The binder, a minibinder of three helices, covers a mixed surface on adenylate kinase. Methionine, leucine and phenylalanine form a nonpolar patch, while other helices and loops present arginines interspersed with acidic side chains. All structures and binding effects described here come from computation rather than measurement.

Target sequence: MKLIFLGPPGAGKGTQAQRLSEKYHIAQISTGDMLRAEVRSGSEIGKKAKDIMDKGLLFPDDLMVEMIAKRIKKDDCKNGFILDGFPRNVDQAKALDKMFVSEHLKLDAVLLLKVDEEKLAERISNRFSCAKCGASYNKLSKKPKKDGVCDACGSTEFVSRDDDNKDTVLERLKVYREQTAPLLPYYEEKKCLYSIDGMKNVDEVTKDIDLILKKNKM

Starting binder: GLKERVRRLALENKAAFSEFLTKPMSDEEFRRFALRFFRLAKRIIKRLREILREAEGLGEEERREVEEAAKELAINAEWYLEIIDEEEERRRR

The two are predicted to dock like this:
Amino acid sequence: MKLIFLGPPGAGKGTQAQRLSEKYHIAQISTGDMLRAEVRSGSEIGKKAKDIMDKGLLFPDDLMVEMIAKRIKKDDCKNGFILDGFPRNVDQAKALDKMFVSEHLKLDAVLLLKVDEEKLAERISNRFSCAKCGASYNKLSKKPKKDGVCDACGSTEFVSRDDDNKDTVLERLKVYREQTAPLLPYYEEKKCLYSIDGMKNVDEVTKDIDLILKKNKM
Amino acid sequence: GLKERVRRLALENKAAFSEFLTKPMSDEEFRRFALRFFRLAKRIIKRLREILREAEGLGEEERREVEEAAKELAINAEWYLEIIDEEEERRRR
């Protein structure tokens, strides 16, 4: 089972990828995790990556695909994997497809979490968390049971992100949409793109994803 | 010049992200790092907008060079933010 997850920041993509990983015994592959692992290990790929980033350059698509090719050969990918955070544009998608052909792999589905950007931006801009334990809250939908006290650890200290204002979040969602817009017809033409309503609750989104995978004999 | 200001922002952005790549962090250390990184990202976006407005007064070739450097920084900054967002979300679970 080889999957790609597409979705804007804050859409719940990571939660859904974790649930799929647990249910189908497939690896969730994060580009950040791979990059960090290569850099910390001092591998040849990690040394190249660090040099490129130290110079402030764009990370080459071929190097990302090389990291993915190395990662998918590990034992936890025997049943398949979920790519999260790559590809982000058509050039990357084409480079990934070339690697899949050379490795005799077939992409089974691209799962797109669709969102209402205004509603998502409002949700993200109202989130805050416990400064001590990291428990998540939202001013509109999930407040602590006791005002000013974390439900999980009892701390009275909370934080919010400086970039979680609505205008900044909307701009980030616009950048994501513009980057990924050409990916949608690319994968639609390949008949592997499936859209999911990402505004539903977590369990309903999971059920919708499972239905898609079951109906397409994945 | 304006291009040098973009380069300085790119170095600052990269230095902050390199700390994340190389330094193991507890959940508390990561939360503090992430807040600093998000603050930096907001400042970079603001300064890039200022630089691009000033670049409108340049000759076409110099303006294009500044715009291209700013675009590269914005792409890298957004990619780094996505990576930090994913890590923050993972640690919340």

Each candidate makes one swap in the parent, the best design up to that point.

## Arg31 to glutamine

With glutamine in place of Arg31, in the binder's second helix, predicted affinity stays near the parent's. The arginine hydrogen-bonds to the backbone of target Ala131 and Lys132 and rests against Cys133 and Gly134. Glutamine makes no lasting contact, suggesting that these interactions add little.

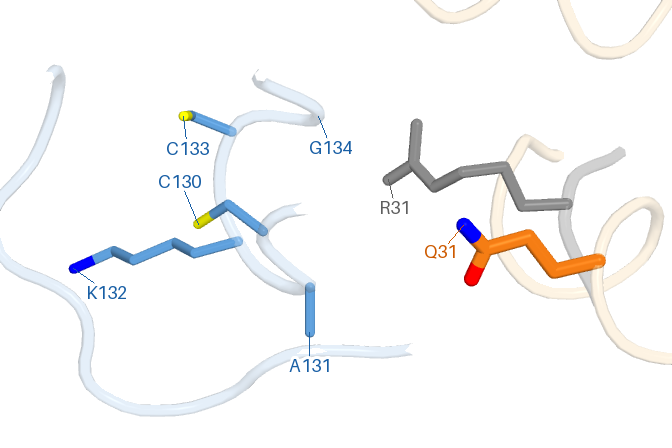
Glutamine (orange) replaces Arg31 (gray) beside target Cys130 through Gly134 (blue). Only one of the repeated predictions is pictured each time, with dashes for its possible hydrogen bonds; the text counts only contacts that most of the models share.

## Ile45 to phenylalanine

Here phenylalanine in place of Ile45, in the second helix, raises predicted binding greatly. Isoleucine has no consistent partner, whereas the ring lies against target Glu171 and Arg172. Charged side chains have hydrocarbon stems, and the larger residue probably helps by covering them. Elsewhere, binder Glu78 gains a salt bridge to target Arg88. This candidate becomes the parent.

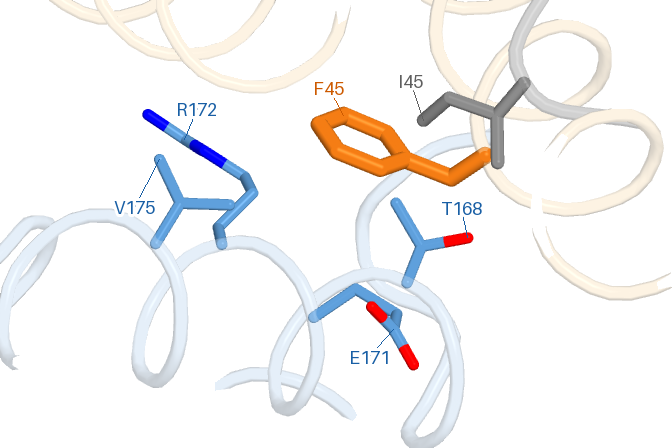
Phenylalanine replaces Ile45 near target Thr168, Glu171, Arg172 and Val175.

## Glu78 to glutamine

Glutamine in place of Glu78, in the third helix, is predicted to yield a looser binder. Both side chains touch target Arg172 and Val175. The amide adds a hydrogen bond to Arg172 and contact with target Pro9, but forfeits the salt bridge to Arg88. Binder Glu82 also loses its bridge to target Lys13. Since size hardly changes, the missing charge is the likely cause, and Glu78 stays.

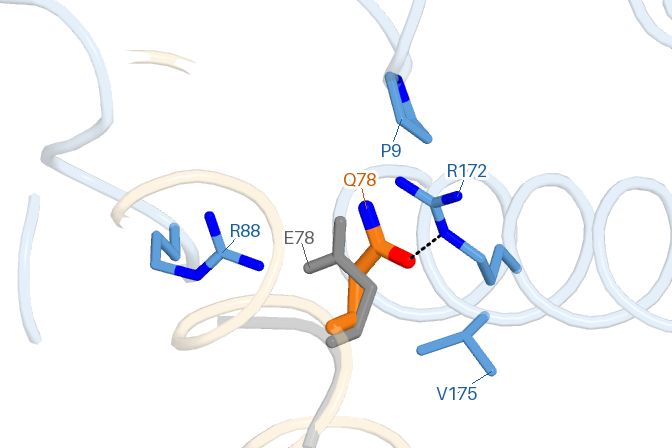
Glutamine replaces Glu78 among target Pro9, Arg88, Arg172 and Val175.

## Pro24 to glutamine

As far as computed binding goes, glutamine in place of Pro24 is neutral. Either residue in this binder loop only grazes target Arg40, leaving little to gain or lose.

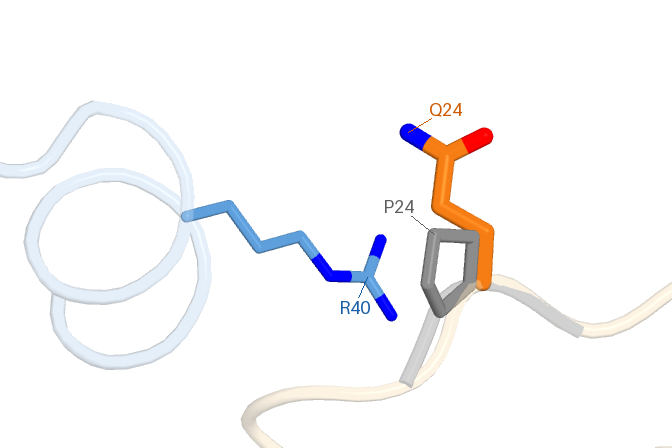
Glutamine replaces Pro24 near target Arg40.

## Glu87 to phenylalanine

Phenylalanine in place of Glu87, in the third helix, leaves the binder's expected potency about the same. Glutamate pairs with target Arg36 but lies near the like charge of target Asp33; the ring simply leans on Arg36. Giving up an attraction and a repulsion together may balance out.

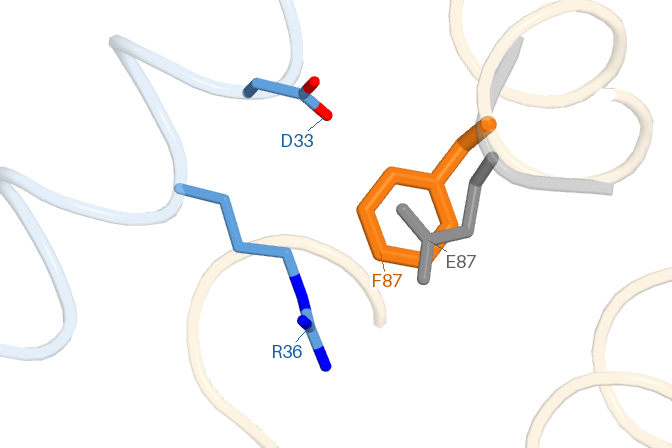
Phenylalanine replaces Glu87 beside target Asp33 and Arg36.

## Phe45 to aspartate

Predicted affinity decreases with aspartate in place of binder Phe45. The ring's contacts with target Glu171 and Arg172 disappear, as does the bridge from binder Glu78 to target Arg88. A short carboxylate seems unable to replace a broad nonpolar face, even near an arginine. The parent keeps Phe45.

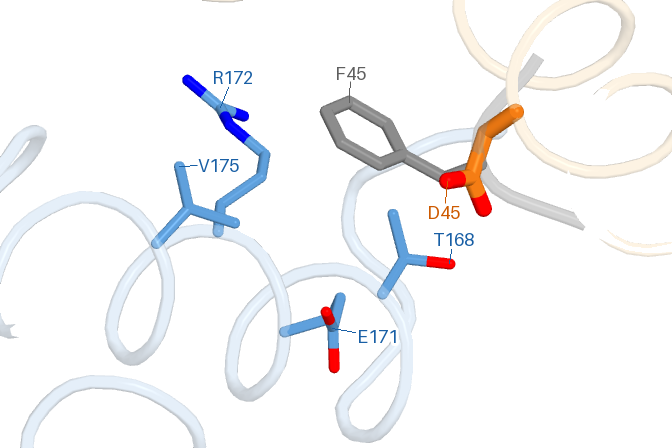
Aspartate replaces Phe45 near target Thr168, Glu171, Arg172 and Val175.

## Lys14 to alanine

In the first helix, alanine in place of Lys14 raises modelled binding. Lysine touches target Gly56 and hydrogen-bonds to its backbone, while alanine sits against target Asp54. Among other gains, binder Leu11 meets target Lys55, and binder Ser18 hydrogen-bonds to Asp54. The smaller side chain may let the helix settle more snugly. This candidate becomes the parent, carrying Ala14 and Phe45.

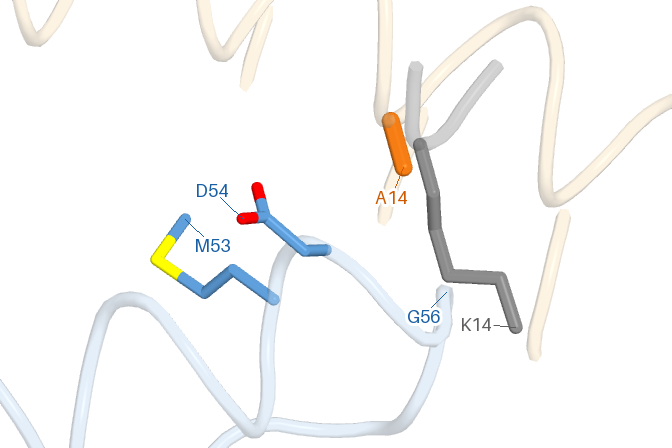
Alanine replaces Lys14 beside target Met53, Asp54 and Gly56.

## Asp85 to glutamine

Glutamine in place of Asp85, in the third helix, yields a binder predicted to match the parent. Salt bridges to target Arg161 and Arg172 give way to a hydrogen bond with Arg172. A new bridge between binder Arg49 and target Glu171 may offset the loss.

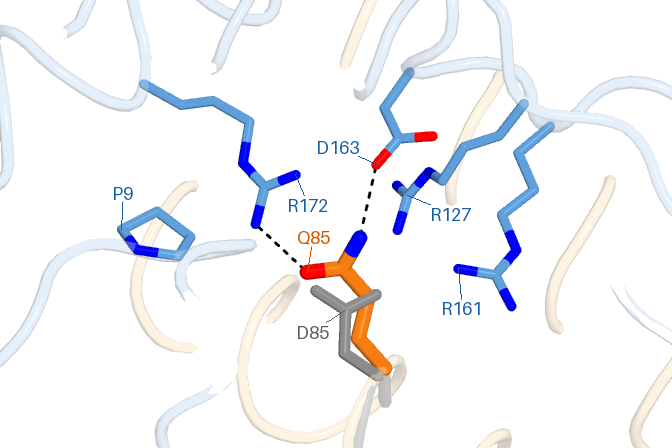
Glutamine replaces Asp85 near target Arg127, Arg161, Asp163 and Arg172.

## Glu72 to serine

For predicted binding, serine in place of Glu72 makes little difference. Both residues touch target Leu58 from the third helix, and a nonpolar partner presumably has no use for glutamate's charge.

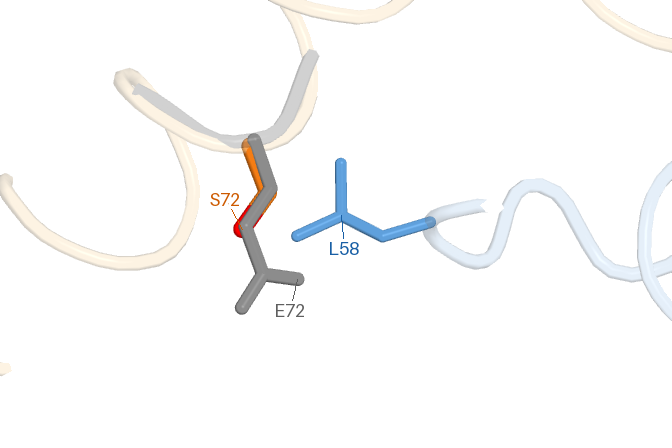
Serine replaces Glu72 beside target Leu58.

## Arg90 to histidine

Histidine in place of Arg90, late in the third helix, renders the binder neither more nor less potent in the prediction. Arginine forms a salt bridge with target Asp33 but approaches the positive charge of target Arg36. Histidine engages neither, so the two losses may cancel.

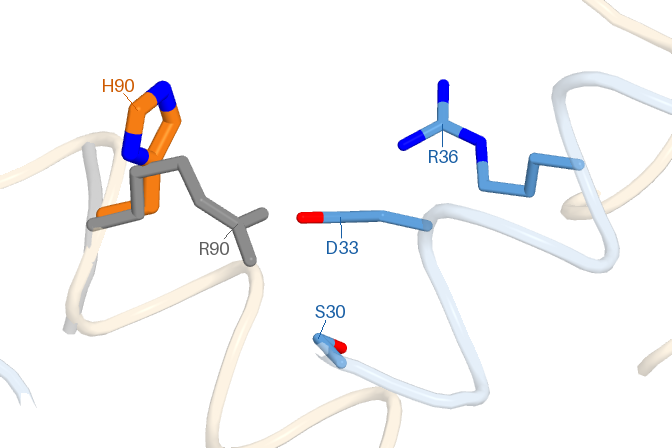
Histidine replaces Arg90 near target Ser30, Asp33 and Arg36.

## Arg49 to tyrosine

Computed affinity is maintained with tyrosine in place of Arg49, in the second helix. Arginine lies against target Glu171, while tyrosine finds no stable partner. Binder Phe45 also loses touch with Glu171, but gains elsewhere, including a hydrogen bond from binder Asn76 to the backbone of target Phe59, may compensate.

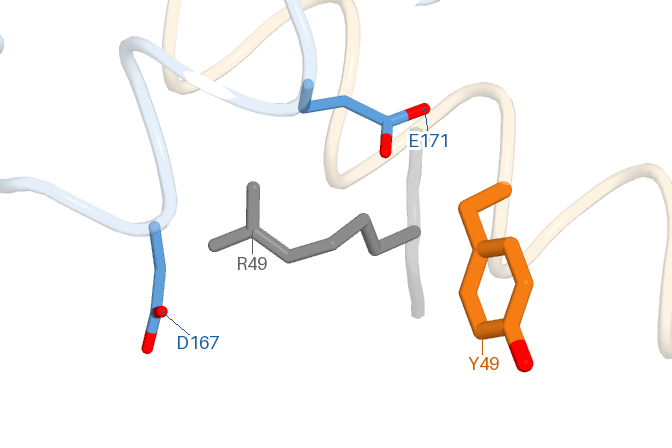
Tyrosine replaces Arg49 near target Asp167 and Glu171.

## Phe38 to methionine

Here methionine in place of Phe38 keeps predicted binding steady. From the second helix, both cover target Arg161 and Asp163, so a flexible nonpolar chain apparently serves as well as a ring.

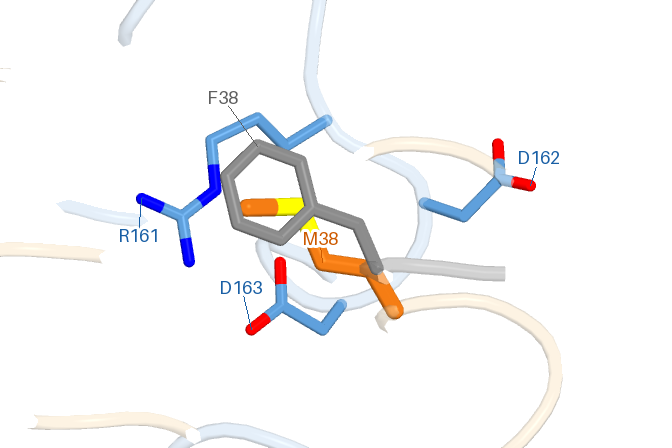
Methionine replaces Phe38 beside target Arg161, Asp162 and Asp163.

## Ile83 to valine

Valine in place of Ile83, in the third helix, is expected to give a binder equivalent to the parent. Although one carbon smaller, valine is similarly branched and preserves the contact with target Gly32.

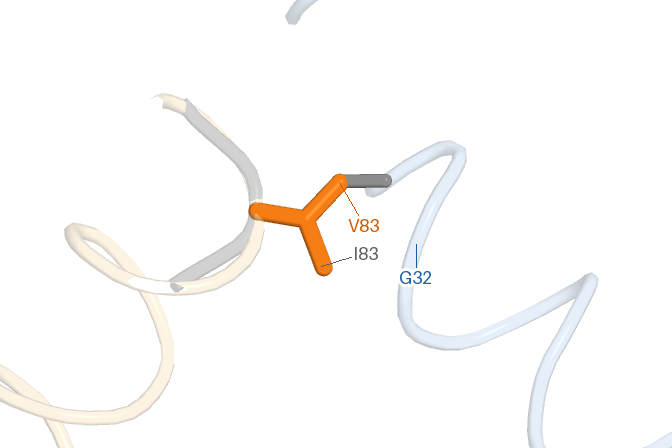
Valine replaces Ile83 beside target Gly32.

## Arg49 to glutamate

In terms of modelled binding, glutamate in place of binder Arg49 is neutral. Contact with target Glu171 is lost and the new side chain forms no other. With both tyrosine and a reversed charge tolerated, this position appears peripheral.

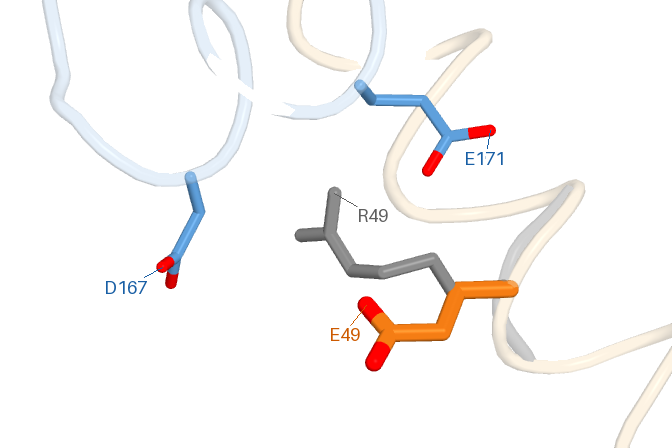
Glutamate replaces Arg49 near target Asp167 and Glu171.

## Arg92 to methionine

Methionine in place of Arg92, at the end of the third helix, leaves predicted potency essentially unchanged. Arginine only brushes target Gly134 and Ser136, and methionine only Gly134, so probably neither contributes much.

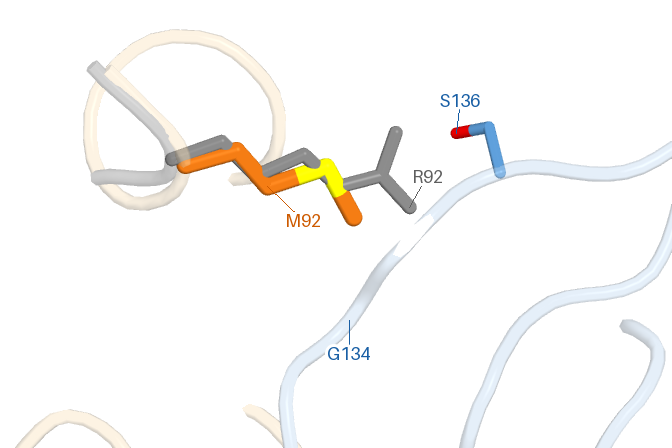
Methionine replaces Arg92 near target Gly134 and Ser136.

## Arg39 to asparagine

Expected affinity holds at the parent's level with asparagine in place of Arg39, in the second helix. Arginine's salt bridge to target Asp162 vanishes with nothing in its place. The contacts do not explain this tolerance, though ion pairs often gain little over interactions with water.

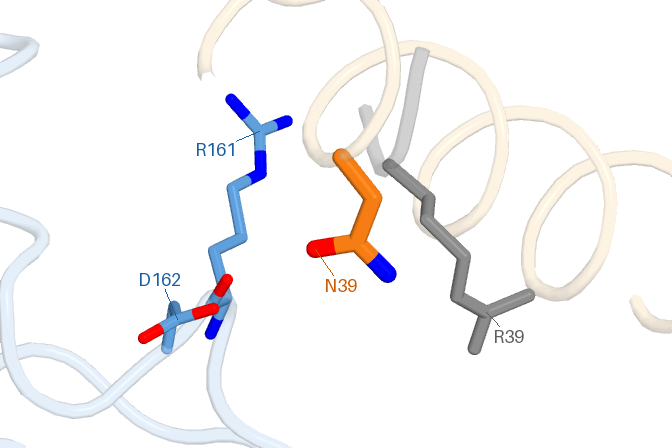
Asparagine replaces Arg39 near target Arg161 and Asp162.

## The resulting design

The best design carries phenylalanine in place of Ile45 and alanine in place of Lys14, with none of the neutral swaps retained. It is predicted to bind far better than the start, through a confidently modelled interface.

Final binder: GLKERVRRLALENAAAFSEFLTKPMSDEEFRRFALRFFRLAKRIFKRLREILREAEGLGEEERREVEEAAKELAINAEWYLEIIDEEEERRRR

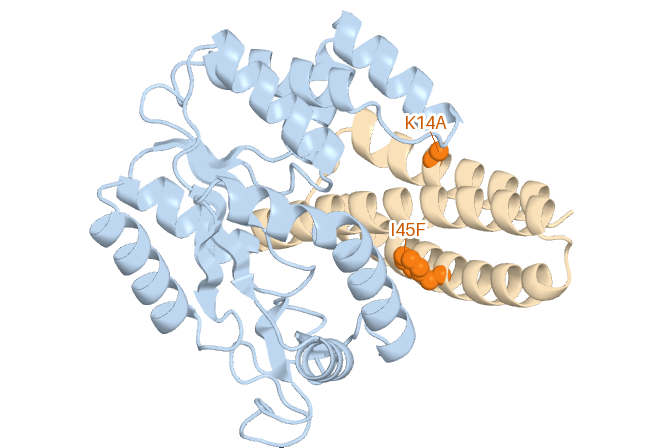
The final complex shows the target in pale blue and the binder in pale orange, with binder Ala14 and Phe45 as orange spheres.

The predictions favor a large aromatic side chain at binder position 45, against target Glu171 and Arg172, a small one at 14, beside target Asp54, and a negative charge at 78. That glutamate pairs with target Arg88 in an earlier parent and with target Arg172 in the final model.

Binder Phe17, Leu21, Ile75 and Trp79 cover the target's nonpolar patch around Met53, Leu58 and Phe59, although no swap tests their importance. Binder positions 38 and 83 accept the smaller nonpolar residues tried, and 24, 31, 39, 49, 72, 85, 87, 90 and 92 each tolerate a change of chemistry. The predictions argue against isoleucine or aspartate at 45, a long lysine at 14, and a neutral amide at 78.